# Substitutions in a minibinder against a Vibrionaceae DKNYY family protein

Target, a DKNYY family protein from Vibrionaceae (possibly a single domain of it): MNFRAYSFISVGAVLSAVYTCHAYAADSIRPYKTEQQKVVYQRYSNHPAKTLSGAKAEDFELLYKGDFAVGASSGNYYCNAEKLPSGLDTQSARILDNFLVTNVGSFASCKRTVDIDLENFQALNHPFFRNGDTILLVTGEVLKGADGKTFKSAFGQGYDAKHYFYVAKDTVTIPYQKQVKLYDECSGWAAVDNKSYYSGEARGDVDAASFKCLTFNASADKKGFLIAGKRSLKFPSDVNMKALKVLQDNFITDGHYVWFAGISPYFFKGIQAKTAQVKGMTISDGQQRWRCENSQTDDQPMCEKQ

Starting minibinder, 74 residues: MADAIRSSLMAHAGLILKNFNLGKFKDAKAFLKAVKQKMSYPYVTDVDVDKLEEDEEEYNLVDEVWQLLKELQK

Structure prediction before any mutation:
């Protein structure tokens, strides 16, 4: 029996990881190649090739292809280009998301990590995994100080009973006393003890009480728009924050005014918000018609009157 | 760390596909700069884009994501 016949997914992996892995494991990817009787790992032709030490082209076998690849040759097993420890039992080996769990160790994207108990291992929002009482990151690092029992997550951020966490190369950890609110609708925003945070940095300039998520990169407080965490276009003093909402896509209204919440937000002065209709990237109230585009940079007008 | 950046970009691939015209970027550096400007993703938020080319492995993994997602967008 080979690795292909017994690649199993735990219950935790089935709940969260399967879709992400399958969406990006294209059939056209050929991670291993033979060159002059050797085996090299090269996921794409424009990547550096890495030789598999001790592998022979004549007996090489691909066992798994996904976010990482597993191969076998001459009694050795490989995770990408890295030779796995000797004594690997393929019958007990399991793949879950980017983790390879074996009798000779557990590996996150082919890098050794702590032991994983699959019965108590659960994928959460990226990059978090519950591993019993601890939280593992997609890197295989243990999230220092996190209590897996009480941990709650959104993408890139989470909290337990004592601390808020924002994951980066150097993870930000913030103790709290009262509460944490994670915003999933707009990336990177949280309220920690009723203070606004963006990407783990305190935002004393942002009014947490009036704060609203609008789109994944657009939010607002009573002062105006915040685009990817940066203060942007100010609101009129009579903005109705309670009525502020997304019409469609990046078109925003408070029932009186209309904006486009692009990288350089646009205020549609004179558009009648009550009759405005969005069709694709066009907004019209019957008097004015504007077409907008999602700009790749902030140096071009995003909206043009038609 | 390069793998963490790739994993973060791939975990948000749906949002990237929805919000960018990926064929309009000149290179992987321009792609990552634009993503960083619009999004707060774990591991991506503190990448020094101006120095991306100094780490060949990071550059190659970001380029892998850009090329893959560009093909999916067609």
């Amino acid at each position: 029996m080979n690795f292909r016949a017994y690649s199993f997914i735990s219950v935790g992996a089935v709940l969260s990881a399967v879709y992400t892995c399958h969406a990006y494991a294209a059939d056209s990817i050929r991670p291993y190649k033979t060159e002059q009787q050797k085996v090299v790992y090269q996921r794409y032709s424009n990547h550096p090739a890495k030789t598999l030490s001790g592998a022979k082209a004549e007996d090489f076998e691909l066992l798994y292809k996904g976010d990482f690849a597993v191969g076998a040759s001459s009694g050795n097993y490989y995770c990408n280009a890295e030779k796995l420890p000797s004594g690997l039992d393929t019958q007990s080996a399991r793949i879950l998301d980017n983790f390879l769990v074996t009798n000779v160790g557990s590996f996150a994207s082919c890098k050794r990590t702590v032991d994983i108990d699959l019965e108590n291992f659960q994928a959460l929002n990226h990059p978090f995994f519950r591993n019993g009482d601890t939280i593992l990151l997609v890197t295989g690092e243990v999230l220092k100080g996190a209590d897996g029992k009480t941990f709650k997550s959104a993408f890139g951020q989470g909290y337990d009973a004592k601390h808020y966490f924002y994951v980066a190369k150097d993870t930000v950890t913030i103790p709290y006393q009262k509460q944490v609110k994670l915003y999933d609708e707009c990336s990177g925003w949280a309220a920690v003890d009723n203070k606004s945070y963006y990407s783990g940095e305190a935002r004393g300039d942002v009014d947490a009480a009036s704060f609203k998520c609008l789109t994944f990169n657009a939010s607002a407080d009573k002062k105006g728009f915040l685009i990817a965490g940066k203060r942007s276009l100010k609101f009129p003093s009579d903005v109705n924050m309670k009525a502020l909402k997304v019409l469609q896509d990046n078109f925003i209204t408070d029932g009186h005014y209309v904006w486009f919440a692009g990288i350089s937000p646009y205020f549609f002065k004179g558009i009648q918000a009550k009759t405005a209709q969005v069709k694709g990237m066009t907004i019209s109230d019957g008097q004015q018609r504007w077409r907008c585009e999602n700009s790749q940079t902030d140096d071009q007008p995003m909206c043009e009157k038609q | 760390m390069a793998d963490a950046i790739r994993s973060s970009l791939m975990a948000h691939a749906g949002l990237i596909l929805k919000n960018f015209n990926l064929g309009k970027f000149k290179d992987a550096k321009a792609f990552l700069k634009a993503v960083k400007q619009k999004m707060s993703y774990p591991y991506v938020t503190d990448v020094d884009v101006d120095k991306l080319e100094e780490d060949e492995e990071e550059y190659n993994l970001v380029d892998e994501v850009w090329q893959l997602l560009k093909e999916l967008q067609k």

The site consisted mostly of target loops. Binder helix 1 ran past target H126, F155 and F216, and helix 3 lay against target Y24, R43, Y44 and H47. The binder loop between helices 2 and 3 met target P127, Y166, V167, Y198 and their neighbours.

Every structure and binding outcome described here was predicted by computation, and none was measured. Each mutant was made from the best design so far, the incumbent, and compared with it. Residues belong to the binder unless marked as the target's.

## 1. Y43->G

Loop residue Y43 rested against target P127, V138, T139, V167 and A168. Its replacement was predicted to be very harmful, and no reliable binding pose emerged. Glycine probably both emptied the space filled by the ring and loosened the loop.

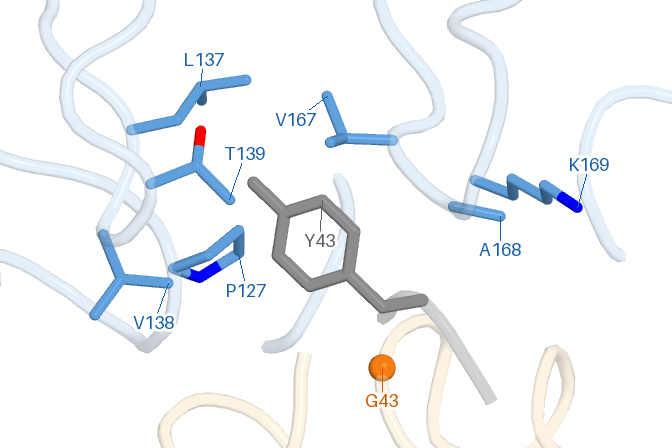
Y43->G near target P127, V138, T139, V167 and A168, with the old side chain in gray, the new residue in orange and target residues in blue. Throughout, dashed lines are the polar contacts of just the one model drawn; the description keeps to bonds found in a majority of the models.

## 2. Y41->L

In the same loop, Y41 only grazed target Y166. The mutant came out far ahead in the prediction and became the incumbent. Leucine also just brushed target Y166, while T45 gained packing there, D3 loosened from target S109 and E58 lost its salt bridge to target K169. These contacts did not explain so large a gain; a smaller hydrophobic side chain may have let the loop settle better.

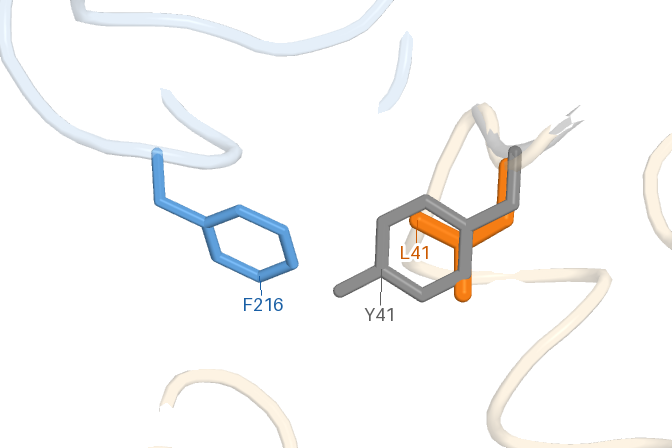
Y41->L, shown with target F216.

## 3. D3->T + F20->S + P42->W + E57->L

Loop residue P42 sat against target P127, G156 and V167, and E57 in helix 3 against target H47. D3 and F20 lightly touched target S109 and Q296, respectively. The combination was expected to reduce affinity greatly and was dropped. The binder shifted, placing W42 by target Y198, N217, A228 and I263, and S7 lost its hydrogen bond to target H126. Tryptophan may have been too large for the proline's site, although its effect was not isolated.

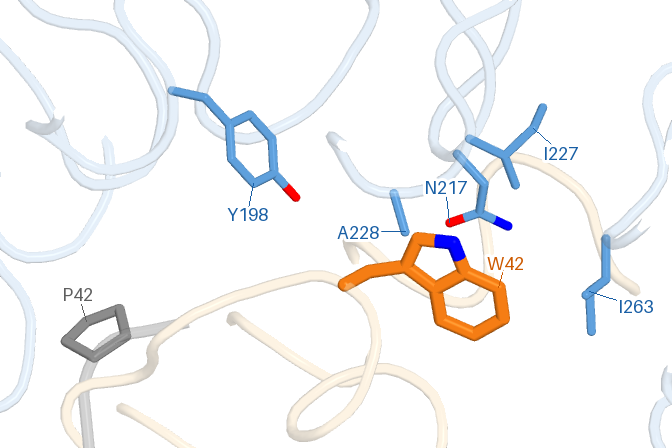
P42->W near target Y198, N217, A228 and I263, with the old binder laid onto the new pose.

## 4. F20->Y + L41->N

These loop residues made only marginal contact, F20 with target Q296 and L41 with target Y166. The mutant fell far behind in the prediction and could not be placed with confidence. A need for hydrophobicity at position 41 would fit both this result and mutant 2, but F20->Y could also have contributed.

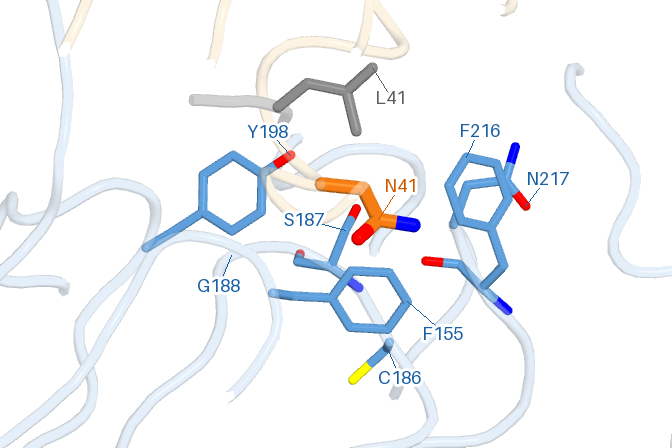
L41->N laid onto the earlier design's pose, near target F155, S187, Y198 and F216.

## 5. K38->N + D46->S

K38 in helix 2 touched target I263 and formed a salt bridge with target D298. Loop residue D46 hydrogen-bonded to the backbone of target K169 and D170, close to the latter's negative charge. The pair was predicted to be helpful and was carried forward. N38 lay against target F216 and hydrogen-bonded to target N217, while S46 kept the bond to target K169. The new hydrogen bond, relief of charge repulsion, or both may have been responsible.

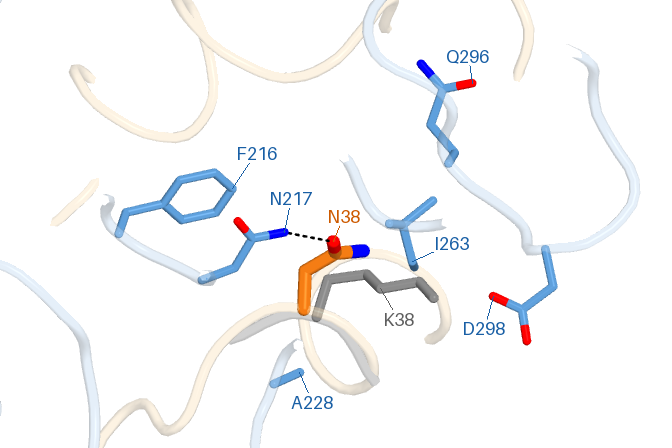
K38->N among target F216, N217, I263 and D298.

## 6. L68->M

L68 in helix 3 contacted target C21, Y24 and A25. The substitution was predicted to be harmless but offered no advantage, so leucine stayed. Methionine reached the same residues, suggesting that this patch accepted either nonpolar side chain.

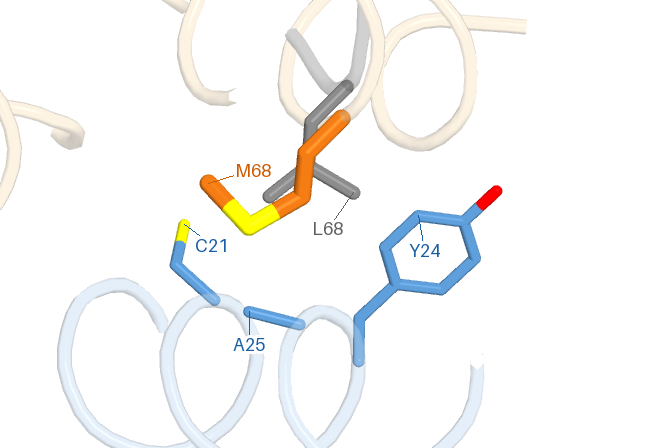
L68->M beside target C21, Y24 and A25.

## 7. H12->Q + L61->A + E64->Y + L72->E

H12 in helix 1 touched target F155. In helix 3, L61 and E64 lay against target Y44, E64 also formed a salt bridge with target R43, and L72 met target C21. Together the substitutions were expected to enhance affinity, and all passed into the incumbent.

Q12 stayed on target F155 and Y64 covered target I29 and Y44, whereas A61 and E72 made little contact. S8 replaced S7 as the hydrogen-bond partner of target H126. Aromatic packing at position 64 may have outweighed the lost salt bridge, but no single substitution could be credited.

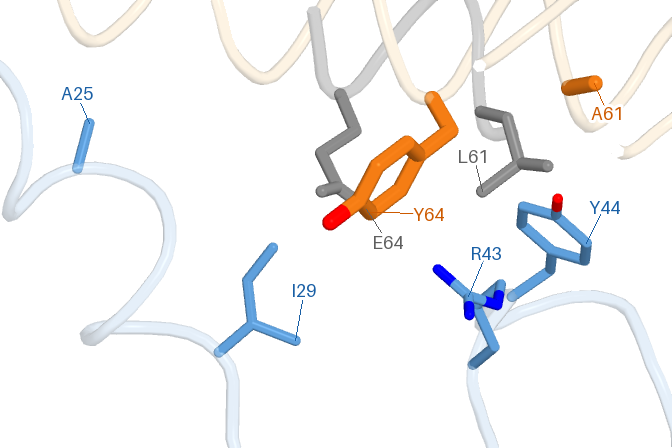
E64->Y + L61->A near target A25, I29, R43 and Y44.

## 8. E72->K

Near the end of helix 3, E72 skimmed target A23 and A25. The charge reversal came out about level in the prediction and was not kept. Lysine leaned on target Y24, but charge apparently mattered little at this edge of the interface.

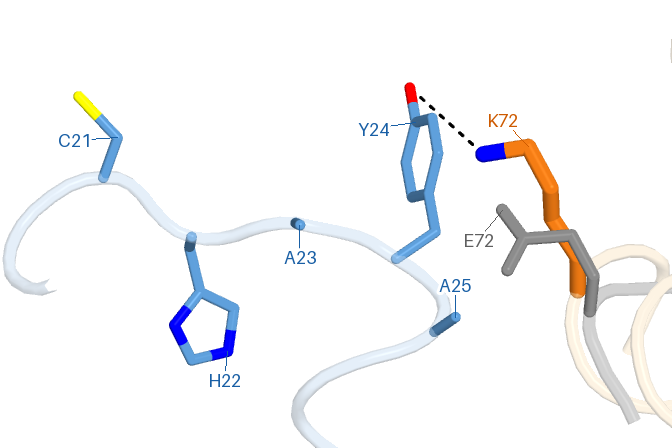
E72->K beside target A23, Y24 and A25.

## 9. N38->K + P42->S + E57->L + N60->D

N38 hydrogen-bonded to target N217, and P42 nestled among target P127, F155, G156 and V167. In helix 3, E57 grazed target H47, and N60 hydrogen-bonded to target N46 and H47. This set was predicted to be strongly harmful, leaving no dependable pose. Loss of proline's rigid ring was a plausible cause, as was disruption of the asparagine hydrogen bonds.

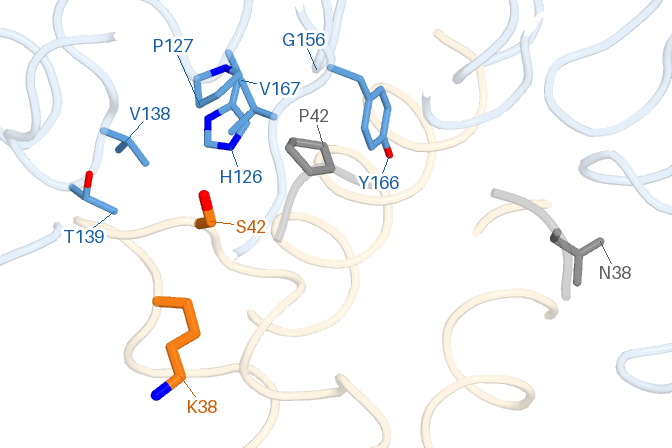
P42->S + N38->K laid onto the earlier design's pose, with target P127, G156, Y166 and V167.

## 10. G14->R + N38->F

G14 in helix 1 had no consistent target contact, while N38 engaged target F216 and N217. The substitutions were expected to reduce affinity sharply, and the pose became uncertain. Phenylalanine could not supply asparagine's side-chain hydrogen bond, and arginine may have crowded the binder's own fold.

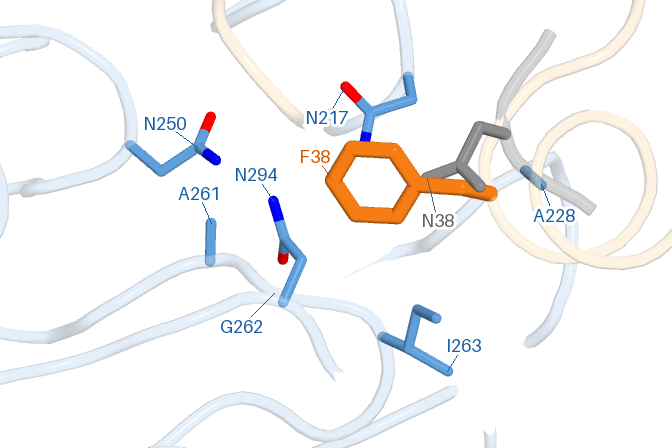
N38->F near target N217, A228, I263 and N294.

## 11. M1->Y + N21->H

The terminal M1 touched target K169, and loop residue N21 made a backbone hydrogen bond with target Q296. In the prediction this mutant came out far behind, without a trustworthy pose. The earlier contacts offered no clear reason for so large a loss.

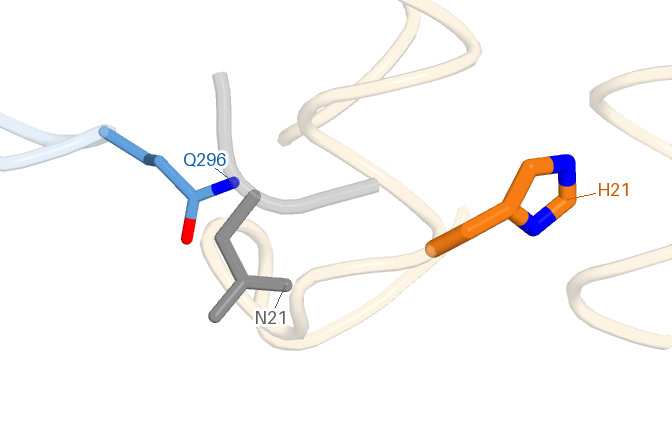
N21->H laid onto the earlier design's pose, beside target Q296.

## 12. L15->Y

L15 in helix 1 rested on target F216. Tyrosine was expected to leave affinity about the same, and the incumbent stood. Y15 kept that contact and Q12 joined it, while N19 and N38 lost theirs with target F216. Gains and losses here and elsewhere may have cancelled out.

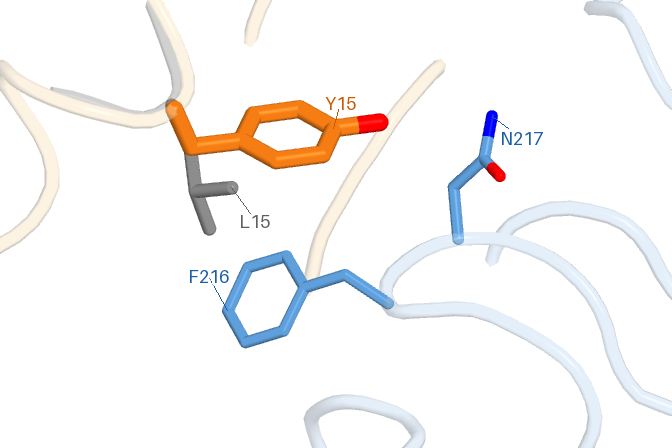
L15->Y beside target F216 and N217.

## 13. M1->N + N19->Y + K36->L + P42->M

M1 contacted target K169, N19 met target F216, and K36 scarcely reached target A228. P42 occupied its niche by target P127 and V167. The combination was predicted to be severely harmful and gave no well-defined pose. Flexible methionine may have failed to hold the loop's shape, though the other substitutions again prevented a firm attribution.

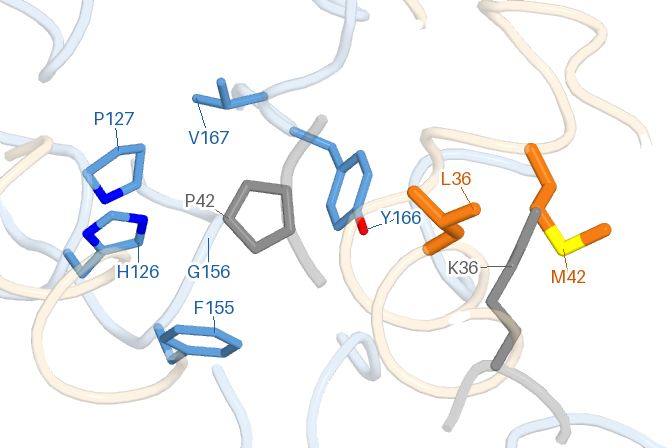
P42->M + K36->L laid onto the earlier design's pose, with target P127, F155, G156 and V167.

## 14. Y43->S + E72->V

Y43 lay against target P127, T139, V167 and A168, while E72 made glancing contact with target A23 and A25. The mutant came out far behind in the prediction, with no reliable placement. Because position 72 had tolerated other residues and Y43->G alone had a similar effect, loss of the aromatic ring was the likelier cause.

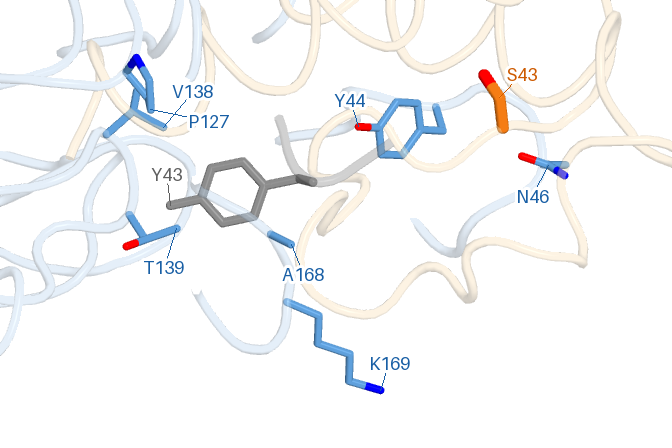
Y43->S laid onto the earlier design's pose, near target P127, V138, T139 and A168.

## Final design and target preferences

The best design overall was mutant 7: MADAIRSSLMAQAGLILKNFNLGKFKDAKAFLKAVKQNMSLPYVTSVDVDKLEEDEEEYNAVDYVWQLLKEEQK

It carried H12->Q + K38->N + Y41->L + D46->S + L61->A + E64->Y + L72->E. It came out far ahead of the start in the prediction, with a confidently modelled interface.

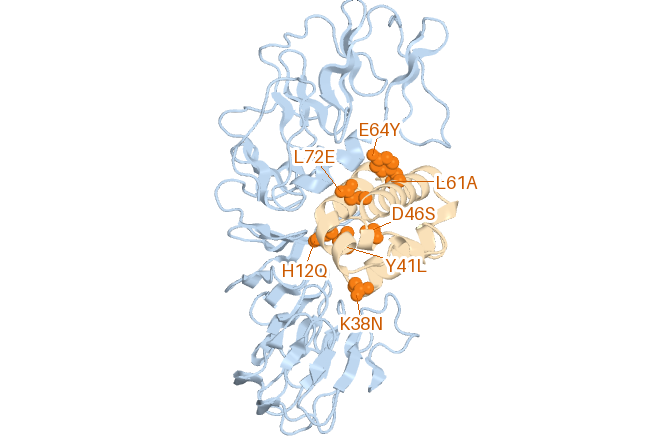
The final complex, with the target in pale blue, the binder in pale orange and side chains that differ from the start as orange spheres.

The predictions favored an interface centred on the loop between helices 2 and 3. Single substitutions supported leucine over tyrosine at position 41, and tyrosine over glycine at 43, facing target P127 and V167. Proline at 42 also appeared important, although it was never changed alone. Beside them, S40 hydrogen-bonded to target Y166 and S199 but was not varied.

On the evidence of combined substitutions, the predictions also favored asparagine at 38 to pair with target N217, a small neutral residue at 46 near target D170, and an aromatic ring at 64 against target I29 and Y44. Position 15 accepted leucine or tyrosine, 68 leucine or methionine, and 72 either charge.

The predictions argued most directly against a small residue at 43. With less certainty about the cause, they also disfavored replacing P42, a small polar residue at 41, and the pairs G14->R + N38->F and M1->Y + N21->H.